User: How does a small helical binder fit a surface where charged side chains lie among leucines, valines and tyrosines? The target is a putative pre-16S rRNA nuclease from Acidobacteriota.

Target: MTYFKPSLDEIRLPINNYPSRVPSVQERELILKKLPQSGRILSLDIGLKHVGVAVCDELRISVKPLVTLQRGSWKKLLKDTMKLIEEYNVVALVLGLPLNLDGTENEMTSHVKRLYRNYSLSLKIPVFLQDERLTSYEAERLLKAKGYSIREINRHRDQVAAAIILEDFLSRLRAYGFAS

Starting minibinder, 63 residues: SPLEKELKVEINQFITIGKRAASMIMDQSGGGIPSKEDLEEFELFVKDSLEIIESLIEEIKKE

The two are predicted to dock like this:
């Protein structure tokens, strides 16, 4: 099932087999093999019109929302991403993987998997996926709790969701035994 | 063991996403009884998560 209208890459991402009954052993080994022990990680919450961005520090202790990019062509998205990677000396990229709550895939899942492949072929740093179920809801909830107006929530929600995606990824790293 | 670490990750993800889902369902109900559709979606999430966790437990037993 296809959720986006851009020209589609016919090549499926290696992670299409996530629904395997033991999905994370191979993923853990990939992270252990390819992720540098320290250095900043950049995360993306990829939407149809906007891309929320967050970054962590080099020690991976704190995460901050960074910016919301306007969604454009793949070339524009890659260029914008590479600028941030260079500016912040990023050593890895994390893409939020949208899934239905029951774990099934939707059109956004397919789109992000295509981006995962494209980024993996284009960047010199490793690219990972992170389950992002309900991160937008959590971002909105946190902003409401801080008293932000509807306009402010709409402005910041995507980059706060990207921060939550990154926090969830770092939590997974700590469970795997990474130092941070 | 590597599989035990994966099990911990899956349990933590279940707790994290489950809390967000419960909060969302209760918010949508406005303090009343959640809709049948929301409860069915939550049930599917729990079943999917348990399948993954049970699969890891069975693989750990083979070690």
């Amino acid at each position: 099932m296809t959720y986006f209208k851009p020209s589609l890459d016919e090549i499926r991402l290696p992670i299409n087999n996530y629904p395997s009954r033991v999905p994370s052993v191979q993923e853990r080994e990939l992270i252990l093999k390819k992720l540098p022990q320290s250095g900043r990680i950049l995360s993306l919450d990829i939407g149809l019109k906007h891309v929320g961005v967050a970054v962590c520090d080099e020690l991976r202790i704190s995460v901050k929302p960074l910016v919301t990019l306007q969604r454009g062509s793949w070339k524009k998205l890659l260029k914008d991403t590479m600028k941030l990677i260079e500016e912040y000396n990023v050593v890895a990229l994390v893409l939020g993987l949208p899934l239905n709550l029951d774990g099934t895939e939707n059109e956004m899942t397919s789109h992000v998997k295509r981006l995962y492949r494209n980024y993996s072929l284009s960047l010199k740093i490793p690219v990972f996926l992170q389950d992002e179920r309900l991160t937008s809801y959590e971002a909105e909830r946190l902003l409401k709790a801080k008293g932000y107006s509807i306009r402010e929530i709409n402005r910041h929600r995507d980059q706060v969701a990207a921060a939550i995606i990154l926090e969830d990824f770092l939590s997974r790293l700590r469970a795997y035994g990474f130092a941070s | 063991s590597p599989l035990e670490k994966e099990l911990k990750v899956e349990i933590n993800q279940f707790i994290t996403i489950g809390k967000r889902a419960a909060s969302m369902i209760m918010d949508q109900s406005g303090g009343g009884i959640p809709s049948k559709e929301d409860l069915e979606e939550f049930e599917l999430f729990v079943k999917d998560s348990l399948e993954i966790i049970e699969s890891l437990i069975e693989e750990i037993k083979k070690e």

Advisor: It has to cover nonpolar patches without burying unpaired charges or pushing like charges together. All structures here are models, and the effects on binding are computed estimates that no experiment has checked. Each step makes one substitution in the current lead, initially the starting design, and is compared with that lead.

User: What does S23R do?

Advisor: Binder Ser23, in helix 1, rests against target Tyr137 and makes a backbone hydrogen bond to it. Predicted affinity is about unchanged, so the current lead stays. Arginine still touches Tyr137 and forms a salt bridge with target Glu138, but also lies against target Arg141. Attraction and repulsion may cancel.

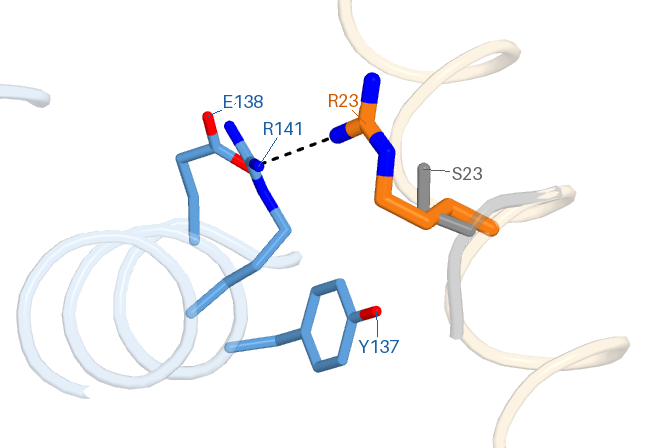
S23R near target Tyr137, Glu138 and Arg141, with the old side chain gray, the new one orange and target residues blue. These views use one predicted model apiece and draw its polar contacts as dashes; some don't hold up in repeat predictions, and the text doesn't count them.

User: Binder Arg20 touches target Leu134 and Glu138 and forms a salt bridge with Asp168. What about R20Y?

Advisor: Predicted affinity falls sharply, and the variant cannot be placed reliably on the target. Tyrosine has no positive charge to offer Asp168, and its rigid ring probably fits poorly where a flexible chain lay.

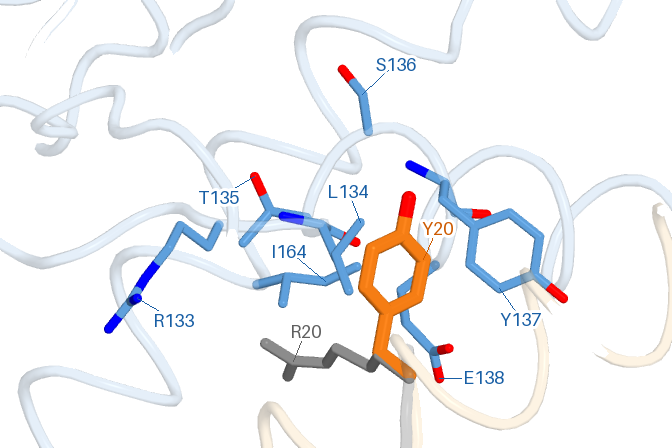
R20Y overlaid on the earlier design's pose, near target residues including Leu134, Glu138 and Ile164.

User: And S49H, in helix 2?

Advisor: Binder Ser49 has no consistent contact with the target. With histidine, predicted affinity falls and the binding arrangement becomes uncertain. No lost contact explains this, though the ring may be a poor neighbor for target Arg133.

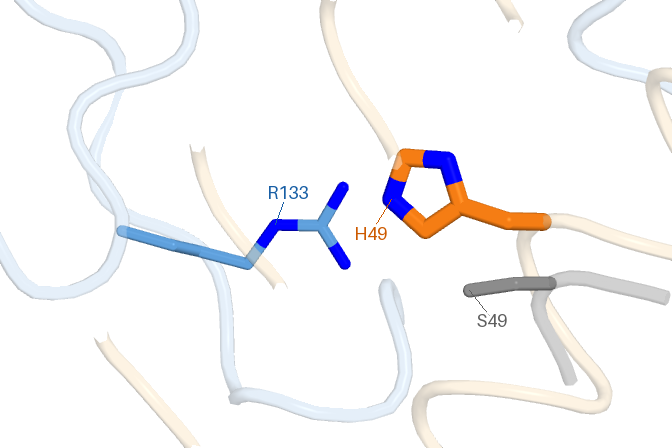
S49H beside target Arg133.

User: How does V9D fare?

Advisor: Binder Val9, in helix 1, nestles against target Arg172 and Tyr176. Aspartate brings a large fall in predicted affinity, with no dependable bound structure. Although an arginine is nearby, the position probably needs nonpolar packing, and stripping water from a carboxylate is costly.

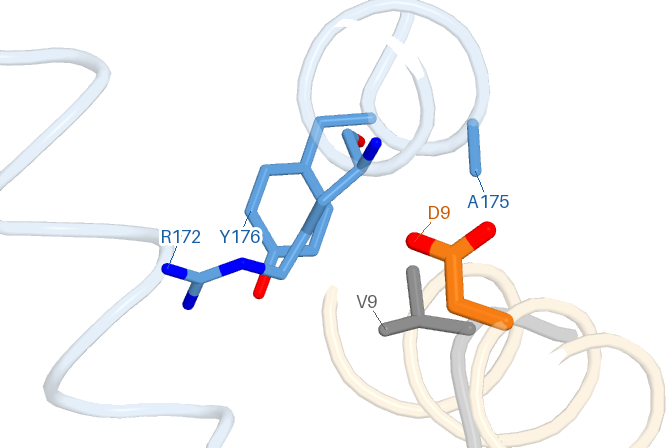
V9D superimposed on the earlier design's pose, with target Arg172, Ala175 and Tyr176.

User: Binder Met24, also in helix 1, lies against target Leu134 and Tyr137. What happens with M24I?

Advisor: Predicted affinity falls steeply, and the new contacts cannot be assigned. Both residues are hydrophobic, so shape is the likely cause: isoleucine branches right beside the backbone, where methionine is slender.

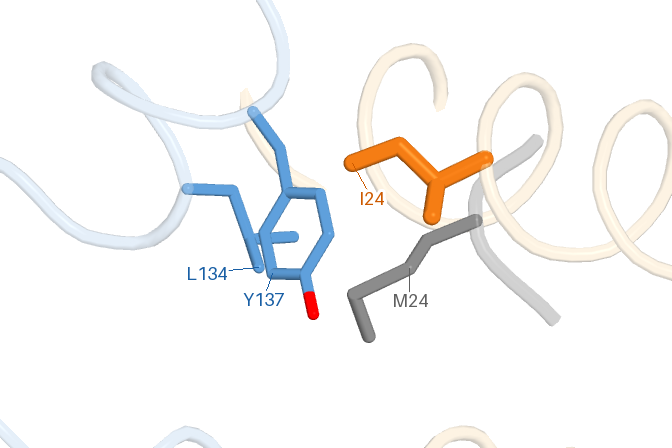
M24I with target Leu134 and Tyr137.

User: What about D27P, a turn further along?

Advisor: Binder Asp27 hydrogen-bonds to target Tyr137. Here predicted affinity falls, leaving the binder's placement unclear. Proline cannot make that side-chain bond and may also distort the end of helix 1; this step does not separate the two effects.

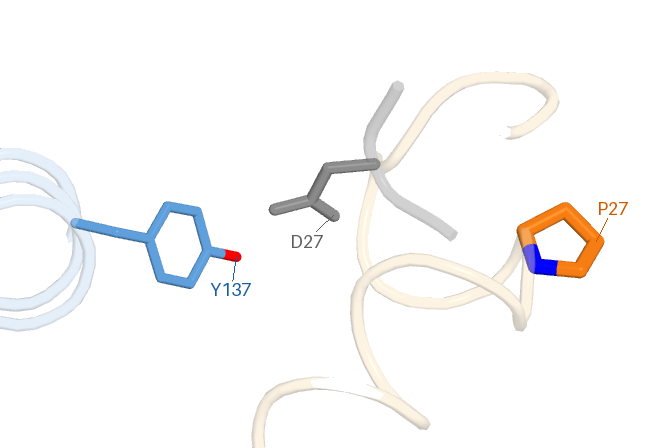
D27P laid onto the earlier design's pose, beside target Tyr137.

User: Binder Pro2, in the loop before helix 1, leans on target Arg28. What does P2A do?

Advisor: Predicted affinity falls, and no trustworthy pose emerges. The proline ring plausibly supplies both a contact surface and a backbone restraint that alanine lacks.

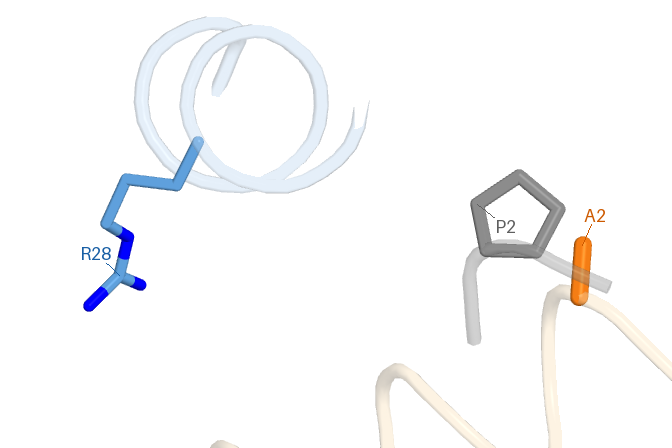
P2A beside target Arg28.

User: What comes of D48K?

Advisor: Binder Asp48, in helix 2, only grazes target Asp102, Gly103 and Arg133. Predicted affinity rises sharply, and this variant replaces the starting design as the current lead. Lys48 merely brushes Asp102. Reversing the charge may relieve repulsion from that aspartate, but such light contact does not explain the size of the gain.

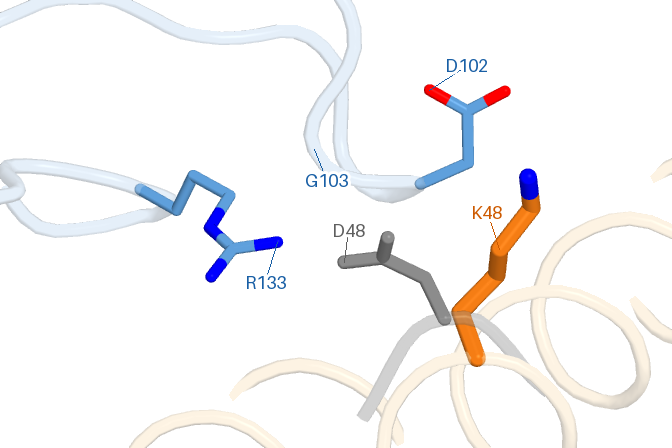
D48K near target Asp102, Gly103 and Arg133.

User: And K5P, near the start of helix 1?

Advisor: Binder Lys5 lies against target Tyr176 and hydrogen-bonds to its backbone. Predicted affinity rises, so K5P joins D48K in the current lead. Pro5 gives up that bond but touches both Tyr176 and target Arg28, while binder Pro2 gains a backbone hydrogen bond to Arg28. Proline is often tolerated in a helix's first turn, and its compact ring may settle this end against the target.

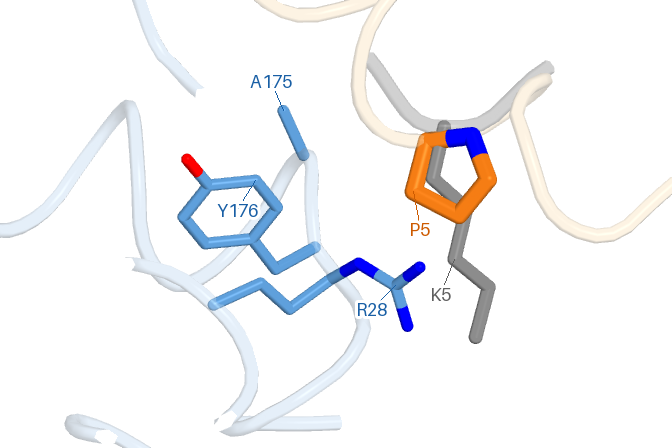
K5P with target Arg28, Ala175 and Tyr176.

User: Binder Ser49 still has no regular partner on the target. What does S49E do?

Advisor: Predicted affinity rises, making K5P/D48K/S49E the current lead. Glu49 forms salt bridges with target Arg21 and Arg133. It probably helps by combining reach with negative charge, which neither serine nor histidine does.

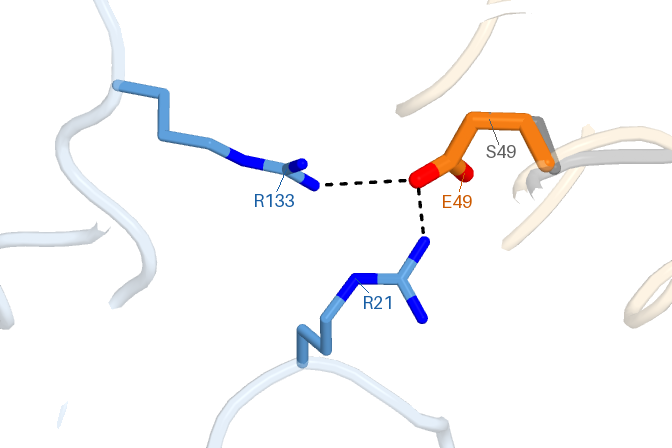
S49E with target Arg21 and Arg133.

User: How about I52V?

Advisor: Binder Ile52, in helix 2, contacts target Val22. Predicted affinity holds about level, and the current lead keeps isoleucine. Valine maintains the contact, suggesting that the extra carbon matters little. Binder Glu10 also gains a salt bridge with target Arg21, without evident net benefit.

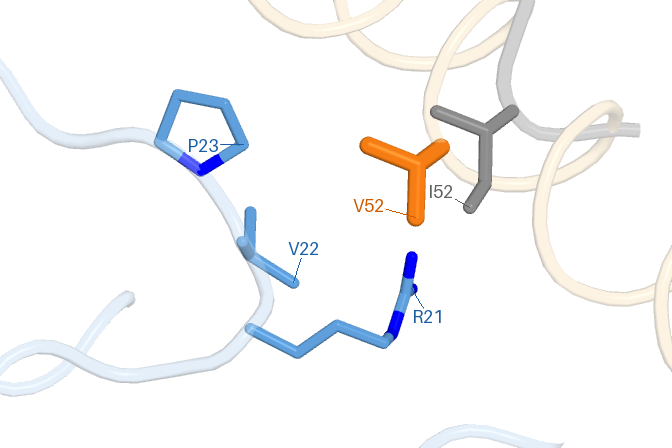
I52V near target Arg21, Val22 and Pro23.

User: What happens with M24L?

Advisor: In the current lead, binder Met24 touches target Leu134 and Tyr137, with a backbone hydrogen bond to the latter. Predicted affinity scarcely moves, so methionine stays. Leucine keeps both Tyr137 interactions but loses the Leu134 contact. It branches farther from the backbone than isoleucine, which supports the idea that shape was the trouble with M24I.

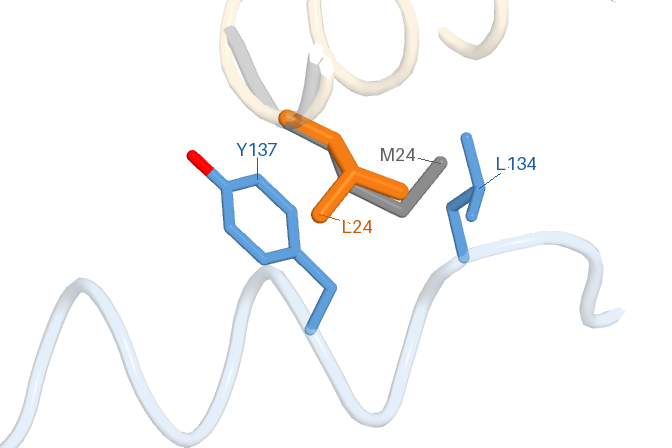
M24L with target Leu134 and Tyr137.

User: Binder Pro5 sits against target Arg28 and Tyr176. What does P5F do?

Advisor: Predicted affinity falls a long way. Phenylalanine touches the same residues, but Arg28 loses its hydrogen bond with binder Pro2 and its packing and salt bridge with binder Glu6. Elsewhere, Glu6 gains a hydrogen bond to Tyr176, binder Val9 reaches target Ala175, and binder Glu10 pairs with target Arg21. The bulky ring seems to disrupt the network around Arg28 at a cost these additions cannot repay.

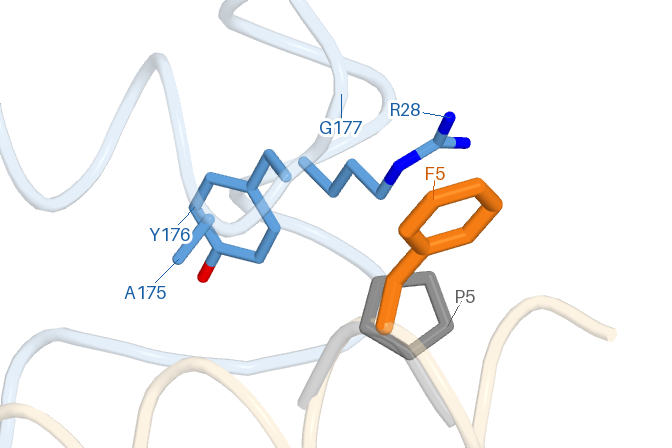
P5F among target Arg28, Ala175, Tyr176 and Gly177.

User: And R20A?

Advisor: Binder Arg20 spans target Leu134 and Glu138 and pairs with Asp168. With alanine, predicted affinity falls heavily and the complex is poorly defined. Since both a small residue and an aromatic one fare badly, arginine's reach and charge probably matter.

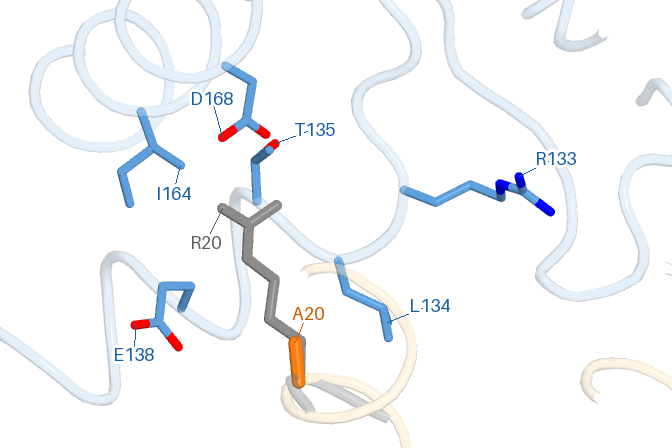
R20A overlaid on the earlier design's pose, near target residues including Leu134, Glu138 and Asp168.

User: Binder Phe45, in helix 2, presses on target Leu101. How does F45L fare?

Advisor: There is a large fall in predicted affinity, with no reliable placement for the binder. Leucine is also nonpolar, but may lack the broad, flat surface needed to cover Leu101.

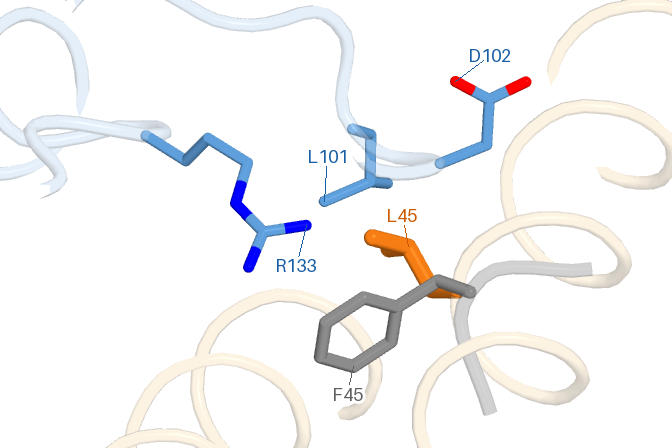
F45L superimposed on the earlier design's pose, with target Leu101, Asp102 and Arg133.

User: What about E10L?

Advisor: Binder Glu10, in helix 1, rests on target Pro23. Predicted affinity falls sharply, and leucine's contacts are uncertain. Glu10 pairs with target Arg21 in some other variants, so a negative charge may be useful here, although the current lead shows no such bridge.

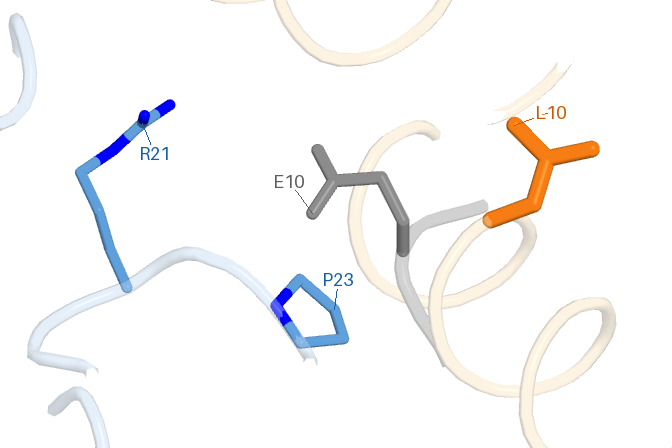
E10L laid onto the earlier design's pose, with target Arg21 and Pro23.

User: Binder Leu3, at the start of helix 1, just skims target Val25. What does L3I do?

Advisor: Predicted affinity stays much the same, and the substitution is not kept. Isoleucine sits more fully against Val25, but this peripheral contact apparently adds little.

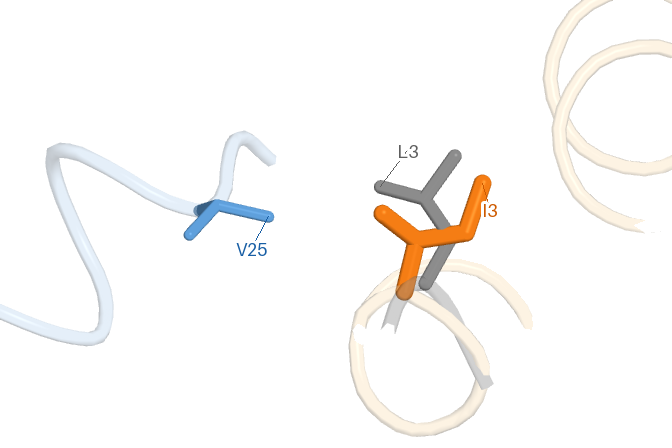
L3I beside target Val25.

User: What happens with P5E?

Advisor: Binder Pro5 contacts target Arg28 and Tyr176. With glutamate, predicted affinity falls steeply. Glu5 forms a salt bridge with Arg28 but no longer lies against Tyr176. As with P5F, Arg28 loses its hydrogen bond with binder Pro2 and its packing and salt bridge with binder Glu6. The new charge pair appears to displace a better arrangement.

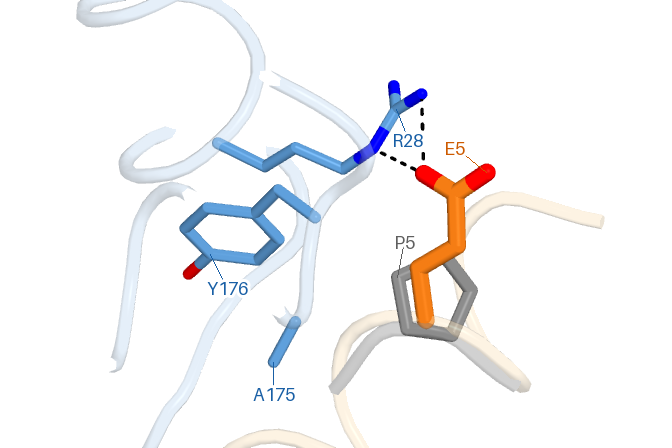
P5E with target Arg28, Ala175 and Tyr176.

User: Which design is best overall?

Advisor: K5P/D48K/S49E, whose predicted affinity is far above that of the starting design and whose interface is modeled with confidence.

Its sequence: SPLEPELKVEINQFITIGKRAASMIMDQSGGGIPSKEDLEEFELFVKKELEIIESLIEEIKKE

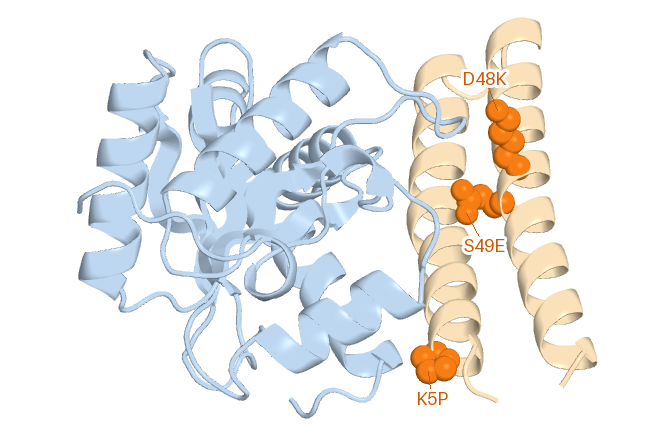
The whole final complex, with the target pale blue, the binder pale orange and the side chains changed by K5P/D48K/S49E as orange spheres.

User: So what does this target want from a binder?

Advisor: Around the start of helix 1, the predictions favor Pro2, Pro5 and Glu6 gathered at target Arg28. Further along, they favor nonpolar Val9 against target Arg172 and Tyr176, Glu10 by target Pro23, and a long, positive Arg20 reaching target Asp168. Target Tyr137 is best met by methionine or leucine at binder position 24 and a hydrogen bond from Asp27.

On helix 2, they favor aromatic Phe45 over target Leu101, lysine rather than aspartate at position 48 near target Asp102, and Glu49 pairing with target Arg21 and Arg133. Binder positions 3, 23 and 52 tolerate the substitutions tried.

The predictions disfavor alanine at binder position 2, aspartate at 9, leucine at 10 or 45, loss of the arginine at 20, branching beside the backbone at 24, proline at 27 and histidine at 49. They also argue against a bulky or acidic residue at 5, where new contacts come at the expense of the network around target Arg28.